# Nanobody substitutions against a bacterial dinitrogenase iron-molybdenum cofactor protein

Target sequence: MKVAFAIEAGDGLNAQVCPNFGRAPRFLIVDSKDNSTEVLENKAAQEAHGAGTGAAAMISKHGVQAIVAGRFGPKAFDALSAAEIAMYEAPADQTVKTVLVQIQAGTLKKL

Starting nanobody, numbered sequentially like the target: QVQLVESGGGLVQPGRSLRLSCAASGYTLAPIQMAWYRQAPGKQRELVASIFTDGTTNYADSVKGRFTISRDNGKNTVYLQMNSLKPEDTAVYYCNVLLVDYWGQGTQVTVSS

All structures and binding effects here are computed, so they are plausible estimates rather than measurements.

## L to Y at position 29, I to Y at position 32

Q: The starting nanobody has no reliable pose, so its CDR1 residues L29 and I32 have no assignable contacts. Would two tyrosines be worth keeping?

A: No, predicted binding declines. The pose remains uncertain, leaving no contacts to explain why. The starting design stays the current lead.

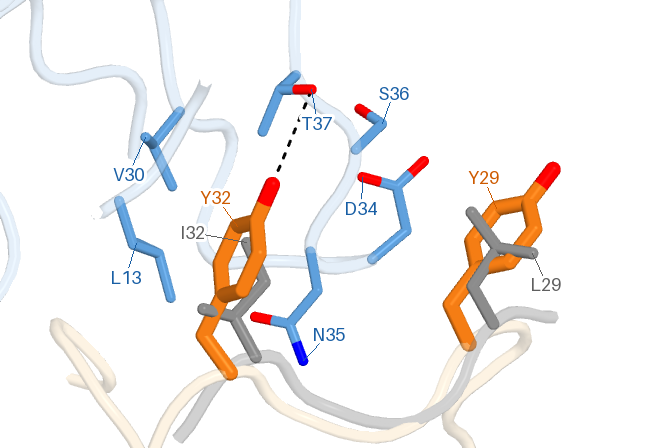
Tyrosines at binder positions 29 and 32 (orange, old side chains gray) with target residues including D34, N35 and S36 (blue). Each close-up shows one of several predicted models, with close polar atoms joined by dashes; the text goes by what most predictions agree on, which may be fewer bonds.

## L to T at position 29

Q: Binder L29 still has no known partner. What is the net effect of threonine alone?

A: A predicted gain, making this the current lead. A credible pose appears, with T29 resting against target N35 and hydrogen-bonding to it through the binder backbone. A small polar residue may let CDR1 settle beside this strand.

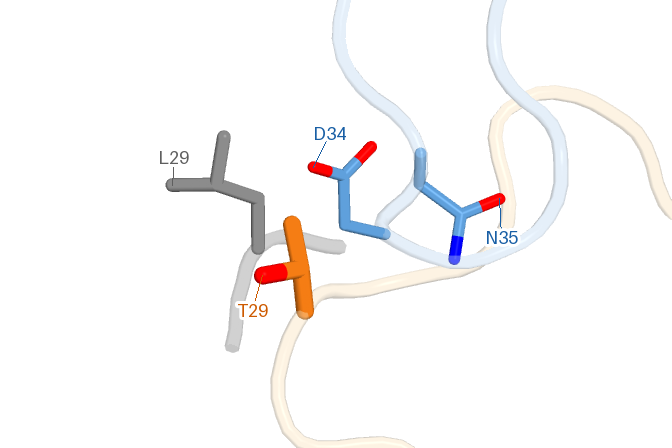
L to T at position 29, with target D34 and N35.

## Y to R at position 27, L to K at position 99

Q: Binder Y27 grazes target N35. In CDR3, L99 packs against target M1, V3 and S32, and its backbone hydrogen-bonds to S32. Would two positive charges improve our hit?

A: No, the prediction is a large setback, with no dependable pose. Lysine probably suits the nonpolar M1 and V3 poorly, though arginine may share the blame.

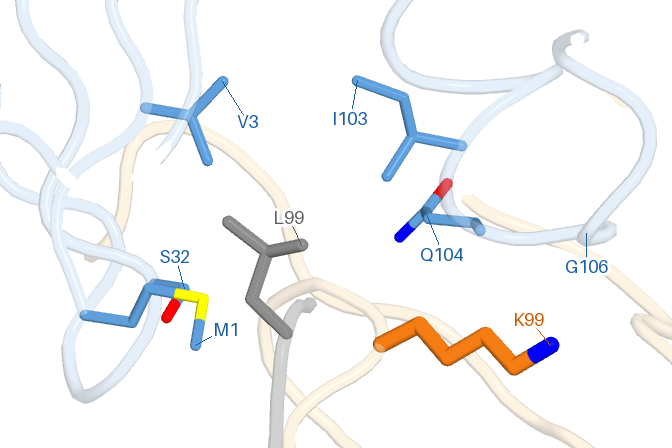
L to K at position 99, with target residues including M1, V3 and S32.

## I to T at position 32, D to N at position 54

Q: Binder I32 lies against target N35 and makes a backbone hydrogen bond to it. D54, in CDR2, forms a salt bridge with target K97. Are these substitutions worth adopting?

A: No, predicted binding falls sharply and the pose becomes uncertain. Asparagine removes the charge that pairs with K97, while threonine offers less nonpolar surface. Either could be responsible.

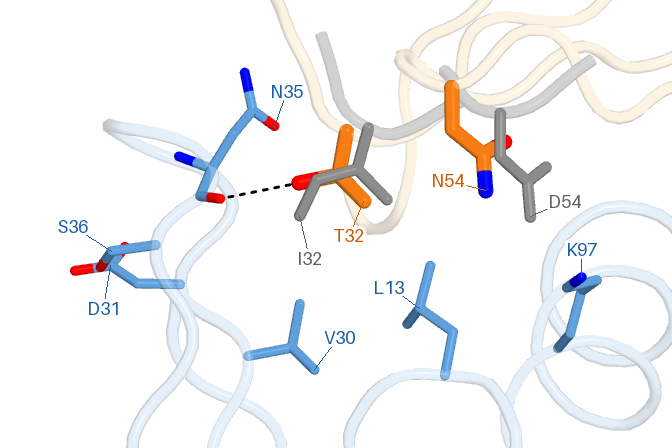
I to T at position 32 and D to N at position 54, with target residues including N35 and K97.

## Y to F at position 27, D to Y at position 54

Q: Binder Y27 brushes target N35, and D54 pairs with target K97. What is the net effect of this variant?

A: A large predicted loss, with no trustworthy pose. Both variants that neutralize D54 fare badly, suggesting the salt bridge matters, although each carries another substitution.

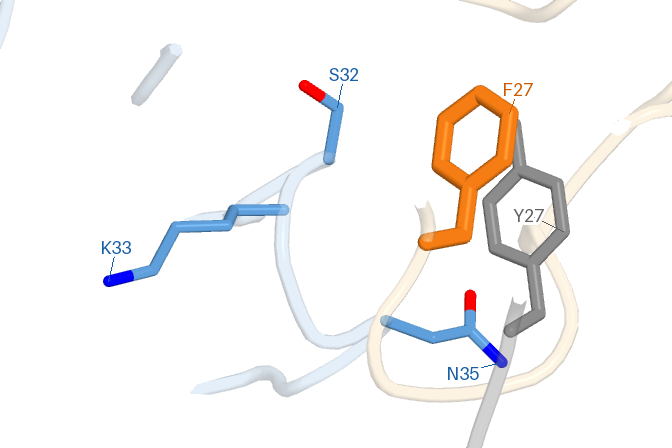
Y to F at position 27, with target S32, K33 and N35.

## P to A at position 31

Q: Binder P31 makes only glancing contact with target N35. Would alanine improve on the current lead?

A: No, it is a predicted setback. A31 touches N35 just as lightly, while binder Y27 gains packing and A30 a backbone hydrogen bond with N35. These additions do not explain the decline; perhaps proline's rigidity helps shape CDR1.

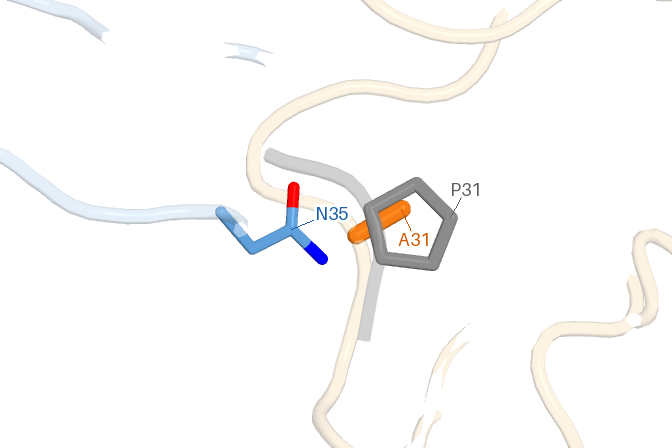
P to A at position 31, with target N35.

## F to Q at position 52

Q: Binder F52, in CDR2, nestles against target L13 and the helix residues K97, L100 and V101. Would glutamine be worth keeping?

A: No, predicted binding drops steeply and the model cannot place the nanobody reliably. A polar amide is probably a poor replacement for an aromatic ring on this largely hydrophobic patch.

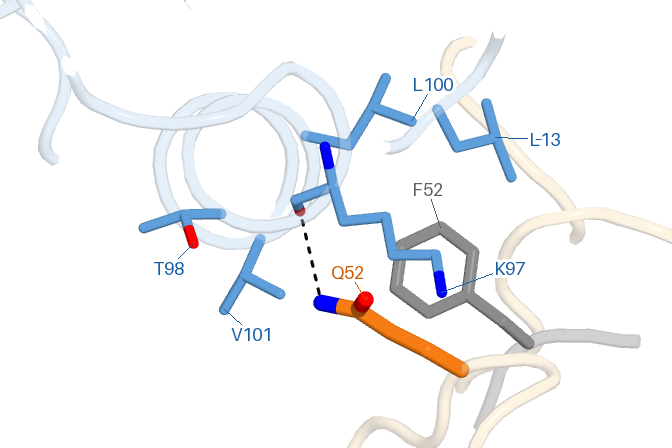
F to Q at position 52, with target L13, K97, T98, L100 and V101.

## Q to L at position 33

Q: Binder Q33, in CDR1, touches and hydrogen-bonds to target Q104. What is the net effect of leucine?

A: A net gain in predicted binding, so this becomes the current lead. L33 gives up the hydrogen bond but packs against both Q104 and target L100. Nonpolar contact with the helix seems to outweigh the lost bond.

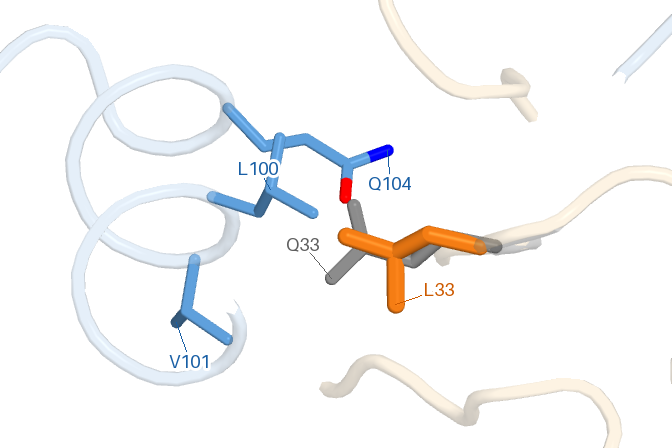
Q to L at position 33, with target L100, V101 and Q104.

## A to P at position 30, T to A at position 57

Q: Binder A30 skims target N35, while T57 in CDR2 has no lasting target contact. Would this variant improve our hit?

A: No, a setback is predicted. P30 still only skims N35 and A57 stays out of contact, so the interface offers no clear explanation.

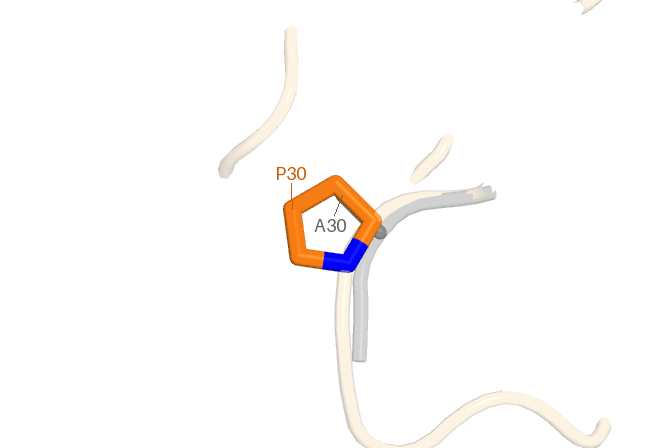
A to P at position 30, with no target residue close enough to draw.

## T to K at position 53, V to H at position 100

Q: Neither binder T53 in CDR2 nor V100 in CDR3 consistently touches the target. Are these substitutions worth adopting?

A: Yes, predicted binding improves, and both enter the current lead. K53 makes no steady contact, and H100 grazes target S32 and K33. Elsewhere, binder T29 and the A30 backbone gain hydrogen bonds to target N35, and I32 reaches target S36. Binder L98 loses target L100, and L99 loses target M1 and V3. The benefit may come indirectly from better CDR1 seating, and neither substitution can be credited alone.

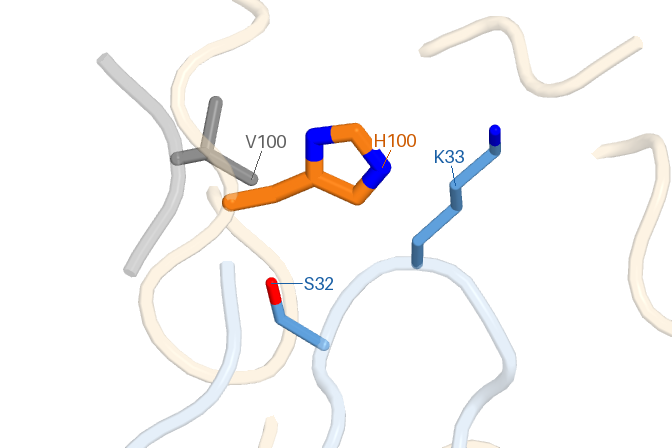
V to H at position 100, with target S32 and K33.

## Y to F at position 27, L to D at position 98

Q: Binder Y27 now packs against target N35, and CDR3's L98 against target V30 and S32. What is the net effect of replacing both?

A: A heavy predicted loss. F27 only brushes N35, and D98 keeps S32 but loses V30. Placing a charge beside that nonpolar valine is a likely cost, though F27 may contribute.

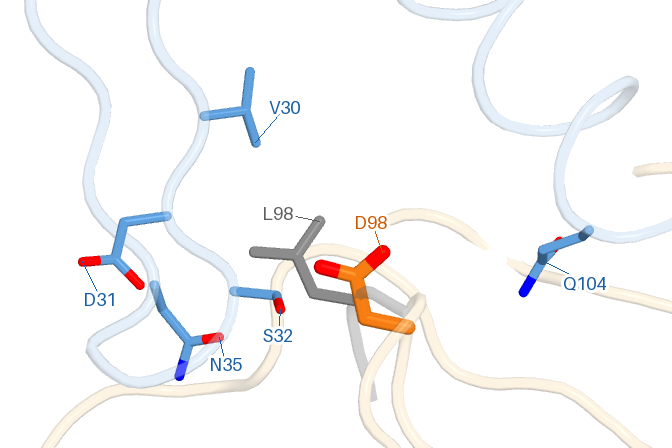
L to D at position 98, with target residues including V30, S32 and Q104.

## T to I at position 29, I to L at position 32

Q: Binder T29 hydrogen-bonds to target N35 through both side chain and backbone. I32 adds another backbone bond and packs against target N35 and S36. Would this variant improve on the current lead?

A: No, it is a major predicted setback. I29 retains only its backbone bond, and L32 only its N35 packing. Binder L47 and S50 lose target Q104; L98 trades target V30 for L100, and L99 gains packing on target V3 and S32. Losing threonine's hydroxyl and changing the branching at position 32 may together unseat CDR1.

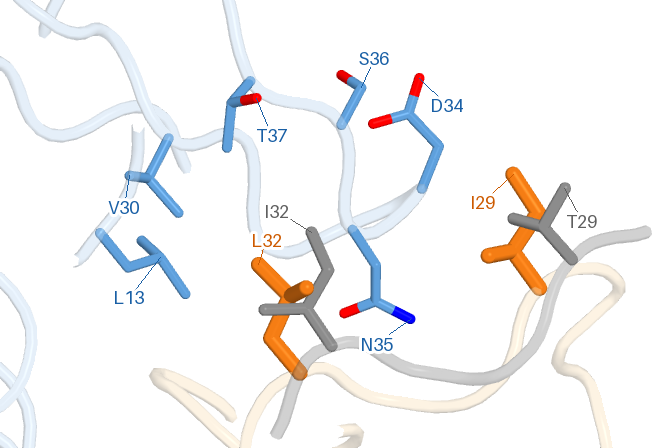
T to I at position 29 and I to L at position 32, with target residues including D34, N35 and S36.

## I to Y at position 32, F to L at position 52

Q: Binder I32 sits against target N35 and S36, while F52 covers target L13, K97, L100 and V101. Would these substitutions be worth keeping?

A: No, predicted binding declines severely and no reliable pose remains. Tyrosine may crowd the strand, or leucine may underfill the patch that phenylalanine covers.

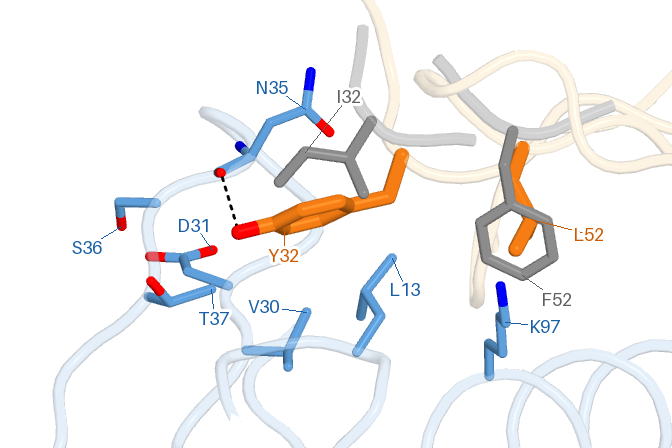
I to Y at position 32 and F to L at position 52, with target residues including L13, N35 and K97.

## Y to V at position 27, S to L at position 50

Q: Binder Y27 rests on target N35, and S50 in CDR2 hydrogen-bonds to target Q104. What is the net effect of this variant?

A: A predicted gain, and both substitutions join the current lead. V27 has no steady contact, while L50 packs against target V101 and Q104, plausibly covering the helix better. Binder Y37 switches from packing to hydrogen bonding with Q104, T29 bonds to target D34's backbone, and L99 regains target M1. Binder A30 loses its bond to N35, and I32 its contact with target S36.

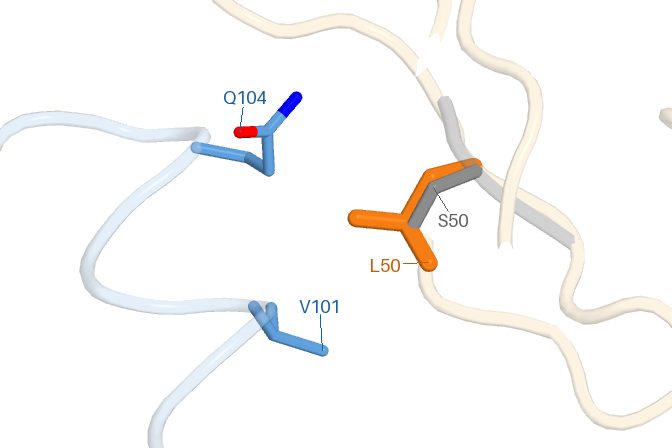
S to L at position 50, with target V101 and Q104.

## L to S at position 50

Q: Binder L50 lies against target V101 and Q104. Would restoring serine while keeping V27 improve our hit?

A: No, it is a predicted setback. S50 hardly reaches either residue. Binder Y37 and L99 lose hydrogen bonds to Q104, and T56 loses packing on target K97, although Y37 gains packing on Q104 and L98 on target L100. This reversal isolates a benefit from leucine, probably through its nonpolar bulk.

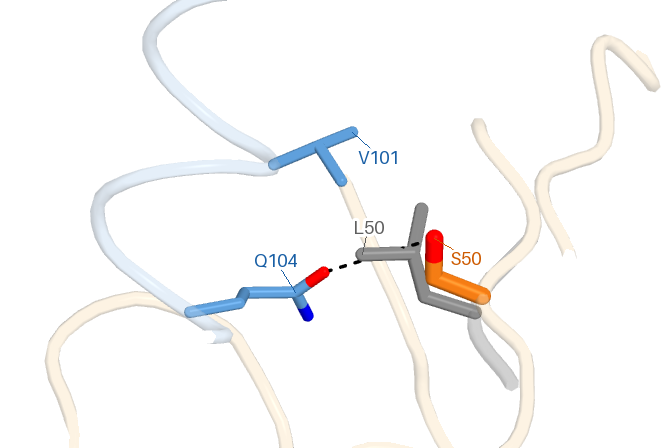
L to S at position 50, with target V101 and Q104.

## A to N at position 30, L to R at position 50

Q: Binder A30 lightly touches target N35, and L50 packs against target V101 and Q104. Is this variant worth adopting?

A: No, predicted binding falls sharply and the pose becomes unreliable. A long, charged arginine probably fits poorly against V101, though asparagine's effect cannot be separated.

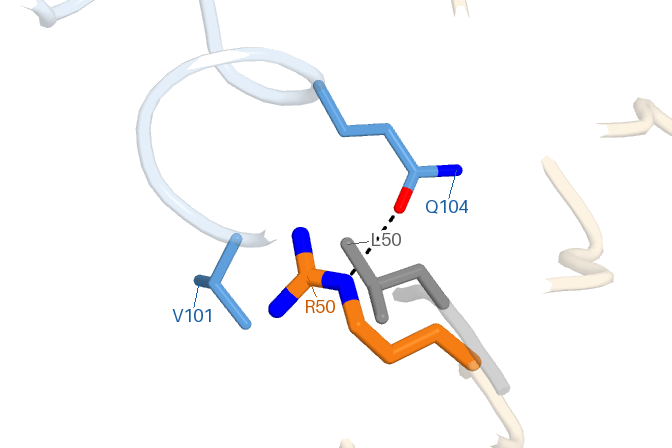
L to R at position 50, with target V101 and Q104.

## What this target wants from a binder

The best design carries V27, T29, L33, L50, K53 and H100. It has a confidently modelled interface and far better predicted binding than the start.

Final sequence: QVQLVESGGGLVQPGRSLRLSCAASGVTTAPILMAWYRQAPGKQRELVALIFKDGTTNYADSVKGRFTISRDNGKNTVYLQMNSLKPEDTAVYYCNVLLHDYWGQGTQVTVSS

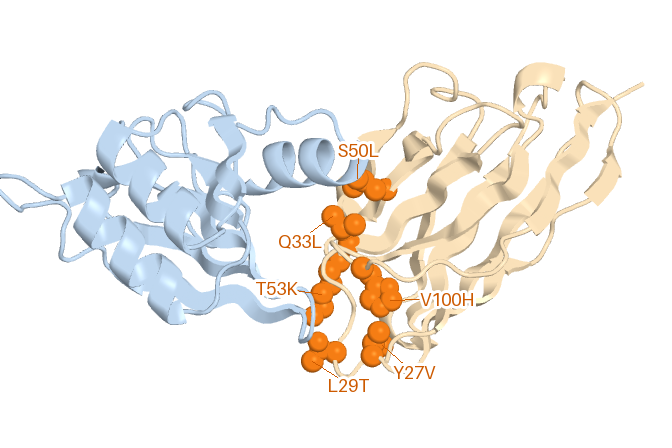
The final complex, with the target pale blue, the binder pale orange and side chains that differ from the start as orange spheres.

Along the target helix, the predictions favor nonpolar binder side chains: aromatic F52 over target L13, K97, L100 and V101, L50 against V101 and Q104, and L33 against Q104. Polar partners complete this face, with acidic D54 and the hydroxyl of T56 engaging target K97, and framework Y37 hydrogen-bonding to Q104. Binder L47 and N58 add packing on target A105 and V101, respectively.

Beside target D34 and N35, they favor a small hydrogen-bonding threonine at binder position 29, with P31 and I32 retained. In CDR3, they favor leucines at positions 98 and 99, which together contact target M1, V3, S32 and Q104.

The predictions argue against glutamine at binder position 52, serine at 50 and alanine at 31. Paired substitutions also suggest, less firmly, avoiding charges at 50, 98 and 99, neutralizing D54, or replacing I32.